# A nanobody against Clostridial hydrophobic W

The starting design was a 113-residue nanobody, modelled with its CDR2 and CDR3 lying across neighboring loops and strands of Clostridial hydrophobic W from Streptomyces. The target sequence may represent one domain of that protein.

Target: MAEAATEEVKVCYRAHVAGKGWMEWNCNGQFAGTVGENRAIEAMDIQVWGRGYFCADAHIRNVGWQAPYGDCVASGQVKRVGTVGQALPMEAVRITLSYGSLEGIGHVQDIGWIGPFRGDHITVGTTGQGKNLELVTLKVIG

Starting nanobody: QVQLQESGGGLVQPGGSLRLSCAASGTVSSLAAMGWYRQAPGKERELVASITGRGLTHYAESVEGRFTISRDNVKNTLYLQMNSLKPEDTAMYYCRDIWTDSWGQGTQVTVSS

Numbering runs sequentially along each chain, not by an antibody scheme. The binder's CDR2 gathered around target Tyr53, with Ser50 hydrogen-bonded to it and Thr52 and Leu56 against it and target Cys72. To one side, binder Leu47 and His58 met target Tyr99; to the other, binder Ser29 reached target Tyr69. In CDR3, Arg96 formed a salt bridge with target Asp120, and Trp99 spread over a patch including target Cys55, Arg94 and His121.

All structures and outcomes here were predicted by computer, and none was measured in an experiment. Each step edited the best design so far, the baseline, and was compared with it.

## CDR2 around target Tyr53

The first step combined T52S and H58V. Binder Thr52 had rested against target Tyr53 and Cys72, and His58 against target Ser98 and Tyr99. The calculation favored the pair, and both edits entered the baseline. The new residues kept those neighbors, while binder Ser52 and Ile51 each gained a backbone hydrogen bond to target Tyr53. Losing the threonine methyl may have let CDR2 settle closer, though the valine's contribution could not be separated.

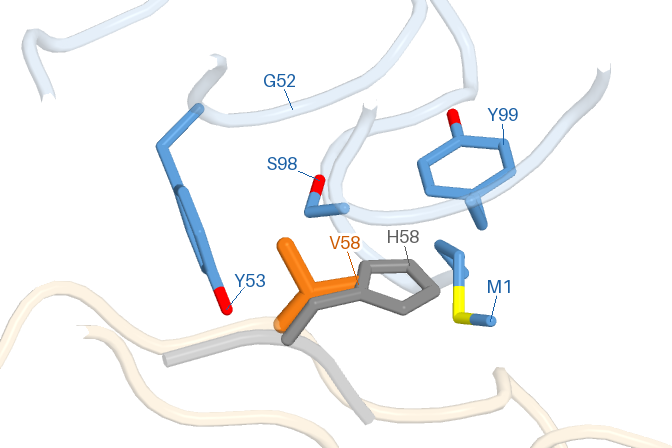
H58V near target Gly52, Tyr53, Ser98 and Tyr99, with the old side chain gray, the new one orange and target residues blue. Dashes in these pictures mark polar contacts in a single prediction; only those that persist from model to model count as bonds in the text.

Next came S52F, at the serine that lay against target Tyr53 and Cys72 and bonded to the former through the backbone. It was strongly disfavored, and the baseline stayed. The variant could not be placed reliably on the target, so its contacts were unknown. Most likely the space was too tight for a phenyl ring.

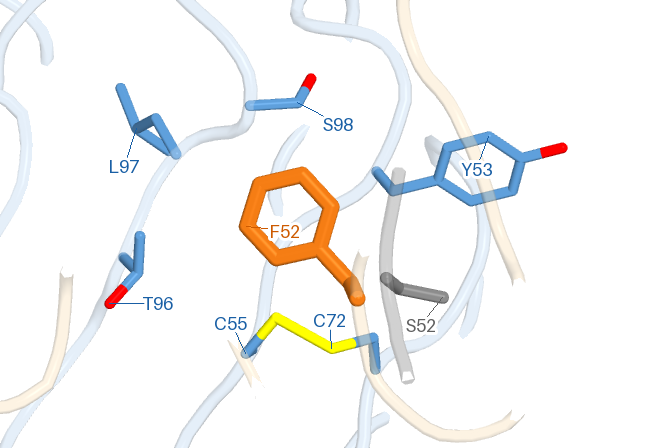
S52F among target Tyr53, Cys55, Cys72 and Thr96.

S52F was then paired with I98P, replacing the same serine along with a CDR3 isoleucine that only grazed target Thr96 and His121. This too was heavily disfavored and was dropped. No dependable binding mode emerged, but since Phe52 alone had done the same, the step said little about the proline.

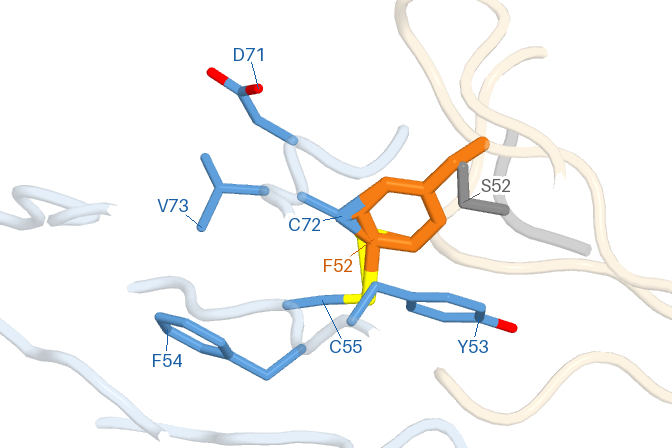
S52F beside target Tyr53, Cys55, Cys72 and Val73.

## CDR3 near target Asp120 and His121

W99F changed a binder tryptophan that covered target Cys55, Asp57, Tyr69, Gly70, Arg94 and His121, with hydrogen bonds to the Tyr69 backbone and, from its own backbone, to His121. The calculation was indifferent, so tryptophan remained. Phenylalanine kept target Cys55, Tyr69, Gly70 and the His121 bond, and picked up Thr96. Apparently the indole's extra reach and its bond to Tyr69 were worth little.

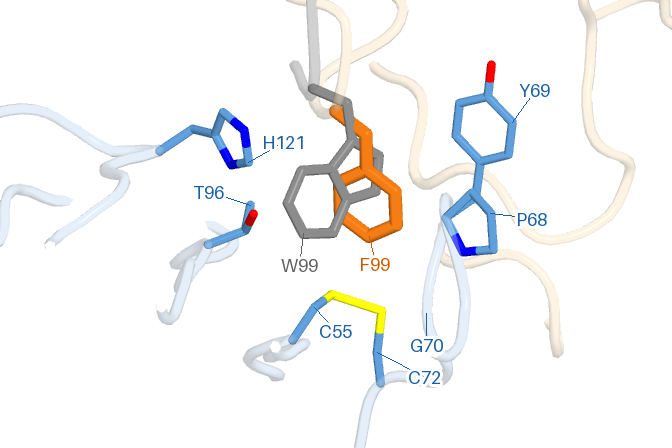
W99F near target Cys55, Tyr69, Gly70, Thr96 and His121.

S52N and R96G together replaced the binder's serine against target Tyr53 and Cys72 and its arginine paired with target Asp120. The calculation disfavored them by a wide margin, and neither was kept. The modelled arrangement became uncertain. Asparagine may have crowded position 52, and glycine could not supply the salt bridge; either might have been enough.

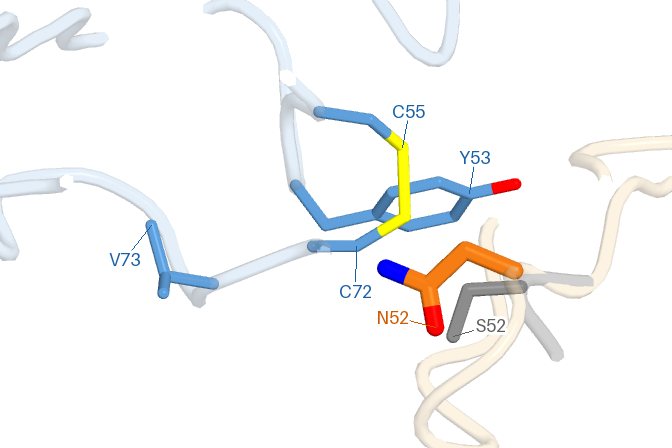
S52N superimposed on the baseline pose, with target Tyr53, Cys55, Cys72 and Val73.

## CDR1 and CDR2 along the target's Tyr69–Ala74 loop

L31W and T57F put aromatic rings at the rim, where binder Leu31 brushed target Tyr69 and binder Thr57 brushed target Tyr53. The pair was neither favored nor disfavored, and the baseline stood. Both rings made the same glancing contacts as their predecessors, suggesting that the added bulk lay mostly outside the interface.

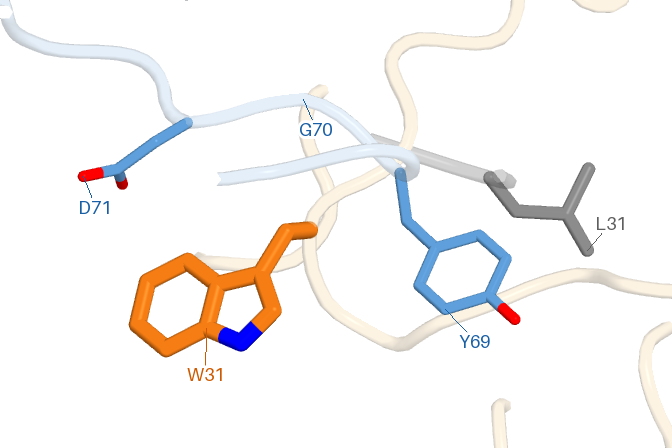
L31W near target Tyr69, Gly70 and Asp71, with the old binder superimposed on the new pose.

The following step made L56K and V58E. Binder Leu56 had lain across target Tyr53, Cys72, Val73 and Ala74, and Val58 against target Ser98 and Tyr99. Sharply disfavored by the calculation, the variant was discarded. Its position on the target was unresolved. Charged groups are costly to strip of water, and these largely nonpolar patches probably offered little in return.

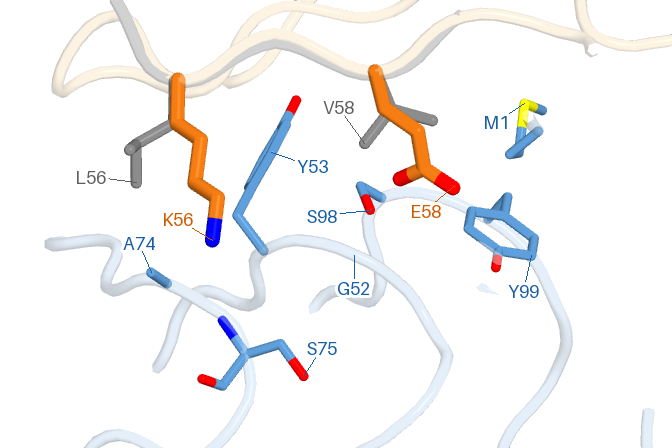
L56K and V58E superimposed on the baseline pose, with target Tyr53, Ala74, Ser98 and Tyr99.

S50T and L56P altered the same leucine and the binder serine that hydrogen-bonded to target Tyr53. They were strongly disfavored and left behind. Again there was no trustworthy complex to inspect. Proline could have distorted CDR2 while giving up the leucine's reach, or the threonine methyl could have crowded the tyrosine.

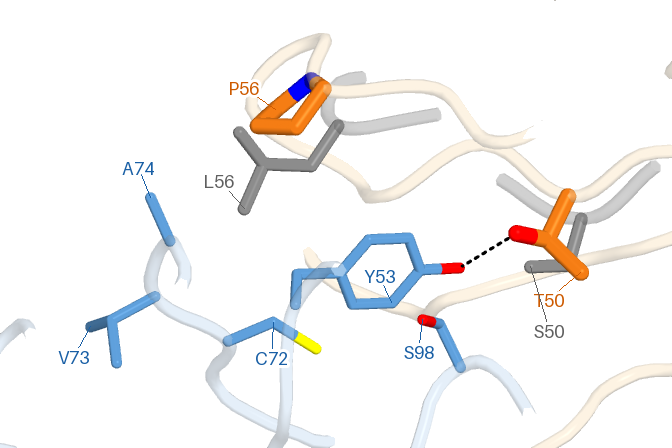
S50T and L56P beside target Tyr53, Cys72, Val73 and Ser98.

R54N, made alone, replaced a CDR2 arginine that formed a salt bridge with target Asp71. The edit was favored by the calculation and carried forward. Asn54 hydrogen-bonded to the backbone of target Cys72 instead, while binder Trp99 lost its contact with target Tyr69 and its backbone bond to His121. A short side chain bonded to the main chain may have held this loop better than a long, flexible ion pair competing with water.

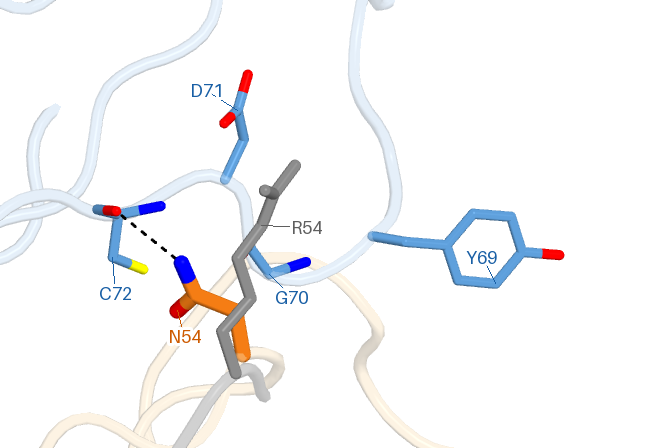
R54N beside target Gly70, Asp71 and Cys72.

A32L enlarged a CDR1 alanine that had no consistent contact with the target. It made no appreciable difference, and alanine was retained. Yet the leucine reached target Cys55, Tyr69, Gly70 and Cys72, and binder Trp99 recovered its backbone bond to His121. The contacts did not explain why this brought no gain.

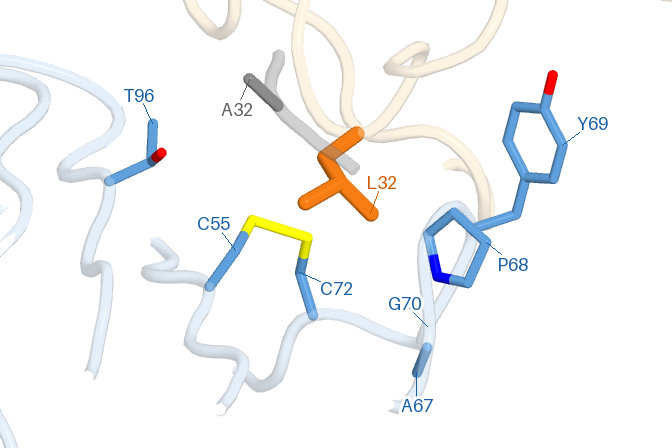
A32L among target Cys55, Tyr69, Gly70 and Cys72.

N54R then restored the arginine, alongside L56F. Binder Asn54 had been bonded to the target Cys72 backbone, and Leu56 had touched target Tyr53, Cys72 and Val73. The calculation strongly disfavored the combination, leaving the baseline intact. The salt bridge to target Asp71 returned, Phe56 added Ala74 to the leucine's partners, and binder Trp99 gained target Tyr69 and Thr96. Arginine had already fared worse than asparagine, and the rigid ring may have fitted less well despite touching more.

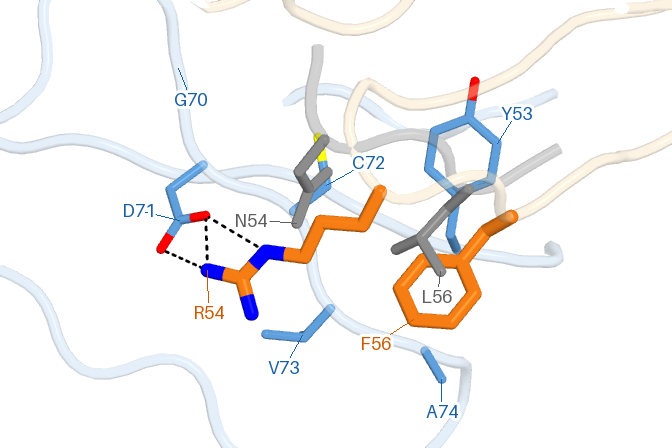
N54R and L56F with target Tyr53, Asp71, Cys72, Val73 and Ala74.

S50E and N54I exchanged the binder side chains that hydrogen-bonded to target Tyr53 and the Cys72 backbone. This pair was disfavored by a large margin and was not adopted. The prediction settled on no clear docking geometry. Isoleucine has no polar group to replace the asparagine's bond, and glutamate probably brought too much length and charge to the serine's site.

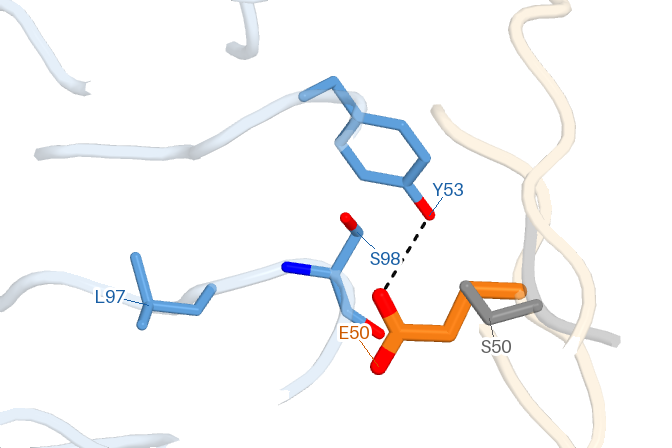
S50E near target Tyr53, Leu97 and Ser98.

L31I and L56V introduced β-branched side chains. Binder Leu31 had skimmed target Pro68 and Tyr69, while Leu56 spanned target Tyr53, Cys72 and Val73. The result was strongly disfavored, so both leucines stayed. Ile31 made firmer contact with target Tyr69, but Val56 held only Tyr53. The likelier cause was that valine was too short to bridge to Cys72 and Val73, although it was not tested alone.

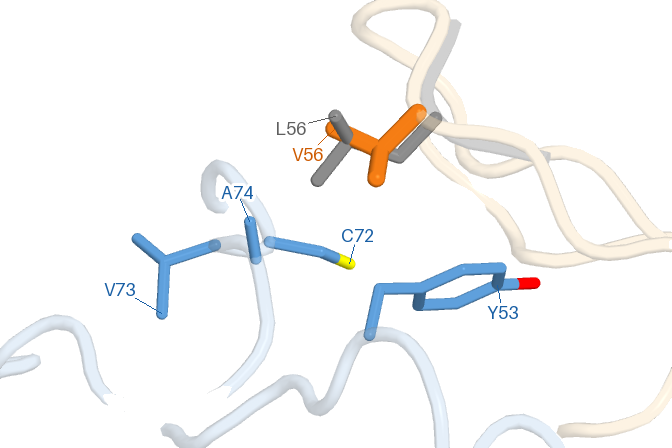
L56V with target Tyr53, Cys72, Val73 and Ala74.

## CDR3 and the target's Arg94–Tyr99 segment

I98P and W99S changed adjacent CDR3 residues. In this baseline, binder Ile98 touched target Thr96, and Trp99 lay against target Arg94 and His121. The calculation strongly favored the pair, which became part of the baseline. Pro98 contacted target Thr96 and Asp120, and Ser99 kept only His121. Over in CDR2, Ser50 now nestled against target Tyr53 and Ser98 and bonded to the Ser98 backbone, while binder Val58 lost its contact with Ser98. A stiffer, less bulky CDR3 may have let the whole nanobody seat better, but neither edit could be credited alone.

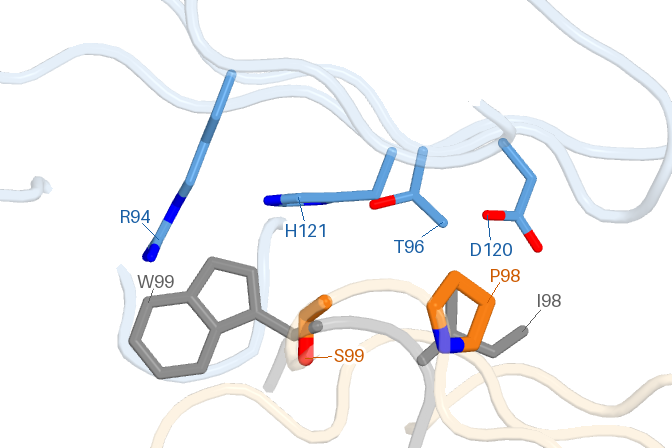
I98P and W99S beside target Arg94, Thr96, Asp120 and His121.

S52K was combined with S99W, replacing the binder serine against target Tyr53 and Cys72 and the one against target His121. They were heavily disfavored, and both serines were kept. The model gave no credible placement. Lysine fitted the pattern of trouble with larger residues at 52, though tryptophan may also have sat poorly beside the new proline.

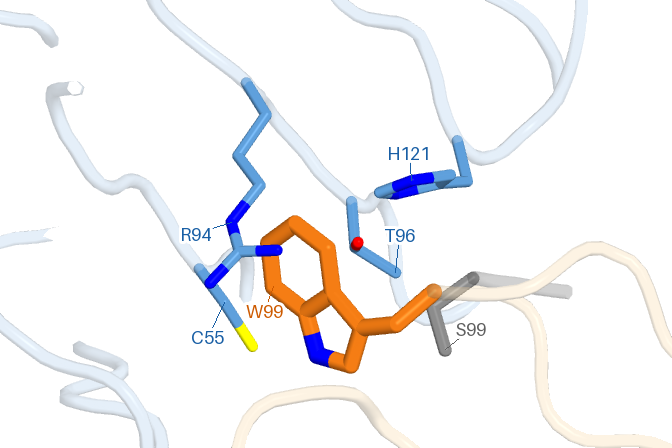
S99W near target Cys55, Arg94, Thr96 and His121.

## The surroundings of target Tyr53

T57M changed a binder threonine at the very edge of contact with target Tyr53. The calculation showed essentially no preference, and threonine stayed. Methionine was just as peripheral, as phenylalanine had been, so this side chain probably pointed away from the target.

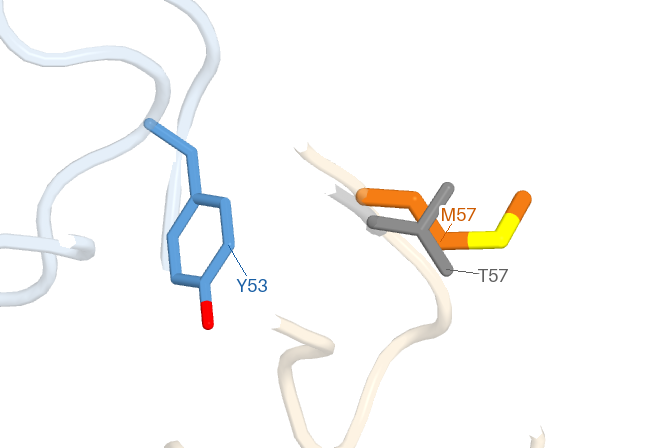
T57M and target Tyr53.

A33Q and V58A enlarged one binder side chain and trimmed another. Ala33 had sat against target Tyr53, and Val58 against target Gly52, Tyr53 and Tyr99. The pair was strongly disfavored and set aside. Gln33 hydrogen-bonded to target Tyr53 and the Leu97 backbone and touched Thr96, but Ala58 retained only Tyr53. Binder Ser50 also lost its close fit against target Tyr53 and Ser98 and its bond to the Ser98 backbone. Glutamine may have displaced that serine, while alanine left too little to cover the valine's patch.

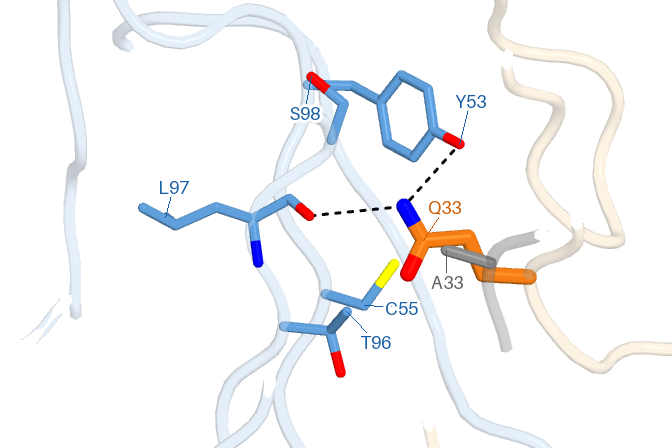
A33Q among target Tyr53, Thr96, Leu97 and Ser98.

## The whole interface

The best design carried T52S, R54N, H58V, I98P and W99S. The calculation strongly favored it over the start, and its interface was predicted with confidence.

Final nanobody: QVQLQESGGGLVQPGGSLRLSCAASGTVSSLAAMGWYRQAPGKERELVASISGNGLTVYAESVEGRFTISRDNVKNTLYLQMNSLKPEDTAMYYCRDPSTDSWGQGTQVTVSS

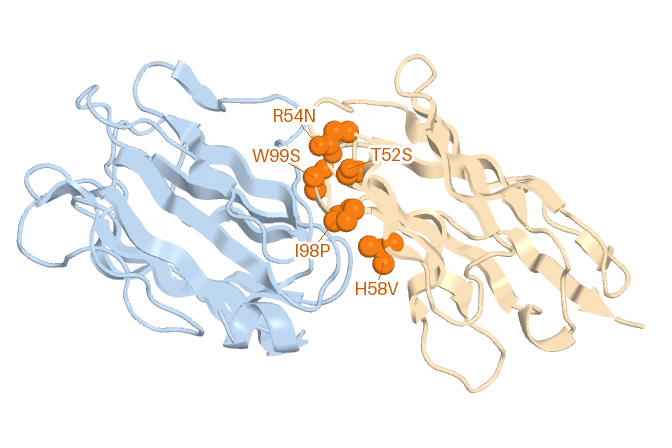
The final complex, with the target pale blue, the binder pale orange and the side chains that differ from the start as orange spheres.

The predictions favored a close fit around target Tyr53. On the binder, that meant serines at 50 and 52, alanine at 33, and backbone hydrogen bonds from 51 and 52. Medium-sized nonpolar residues flanked this center: Leu56 spanned target Tyr53, Cys72 and Val73, and Val58 joined framework Leu47 against target Tyr99. At binder position 54, asparagine bonded to the target Cys72 backbone was preferred over arginine paired with Asp71.

In CDR3, the calculation favored Pro98 and Ser99 together, facing target Thr96, Asp120 and His121. Binder Arg96 kept its salt bridge to Asp120, though its value was never isolated. Extra bulk at binder positions 31, 32 and 57 brought no predicted benefit.

The predictions argued against enlarging binder position 52 and, less directly because those edits came in pairs, against enlarging 33 or 50, replacing Leu56, or charging or shortening 58. Added contacts were a poor guide to predicted binding; what seemed to count was keeping CDR2 seated snugly around the target's Tyr53.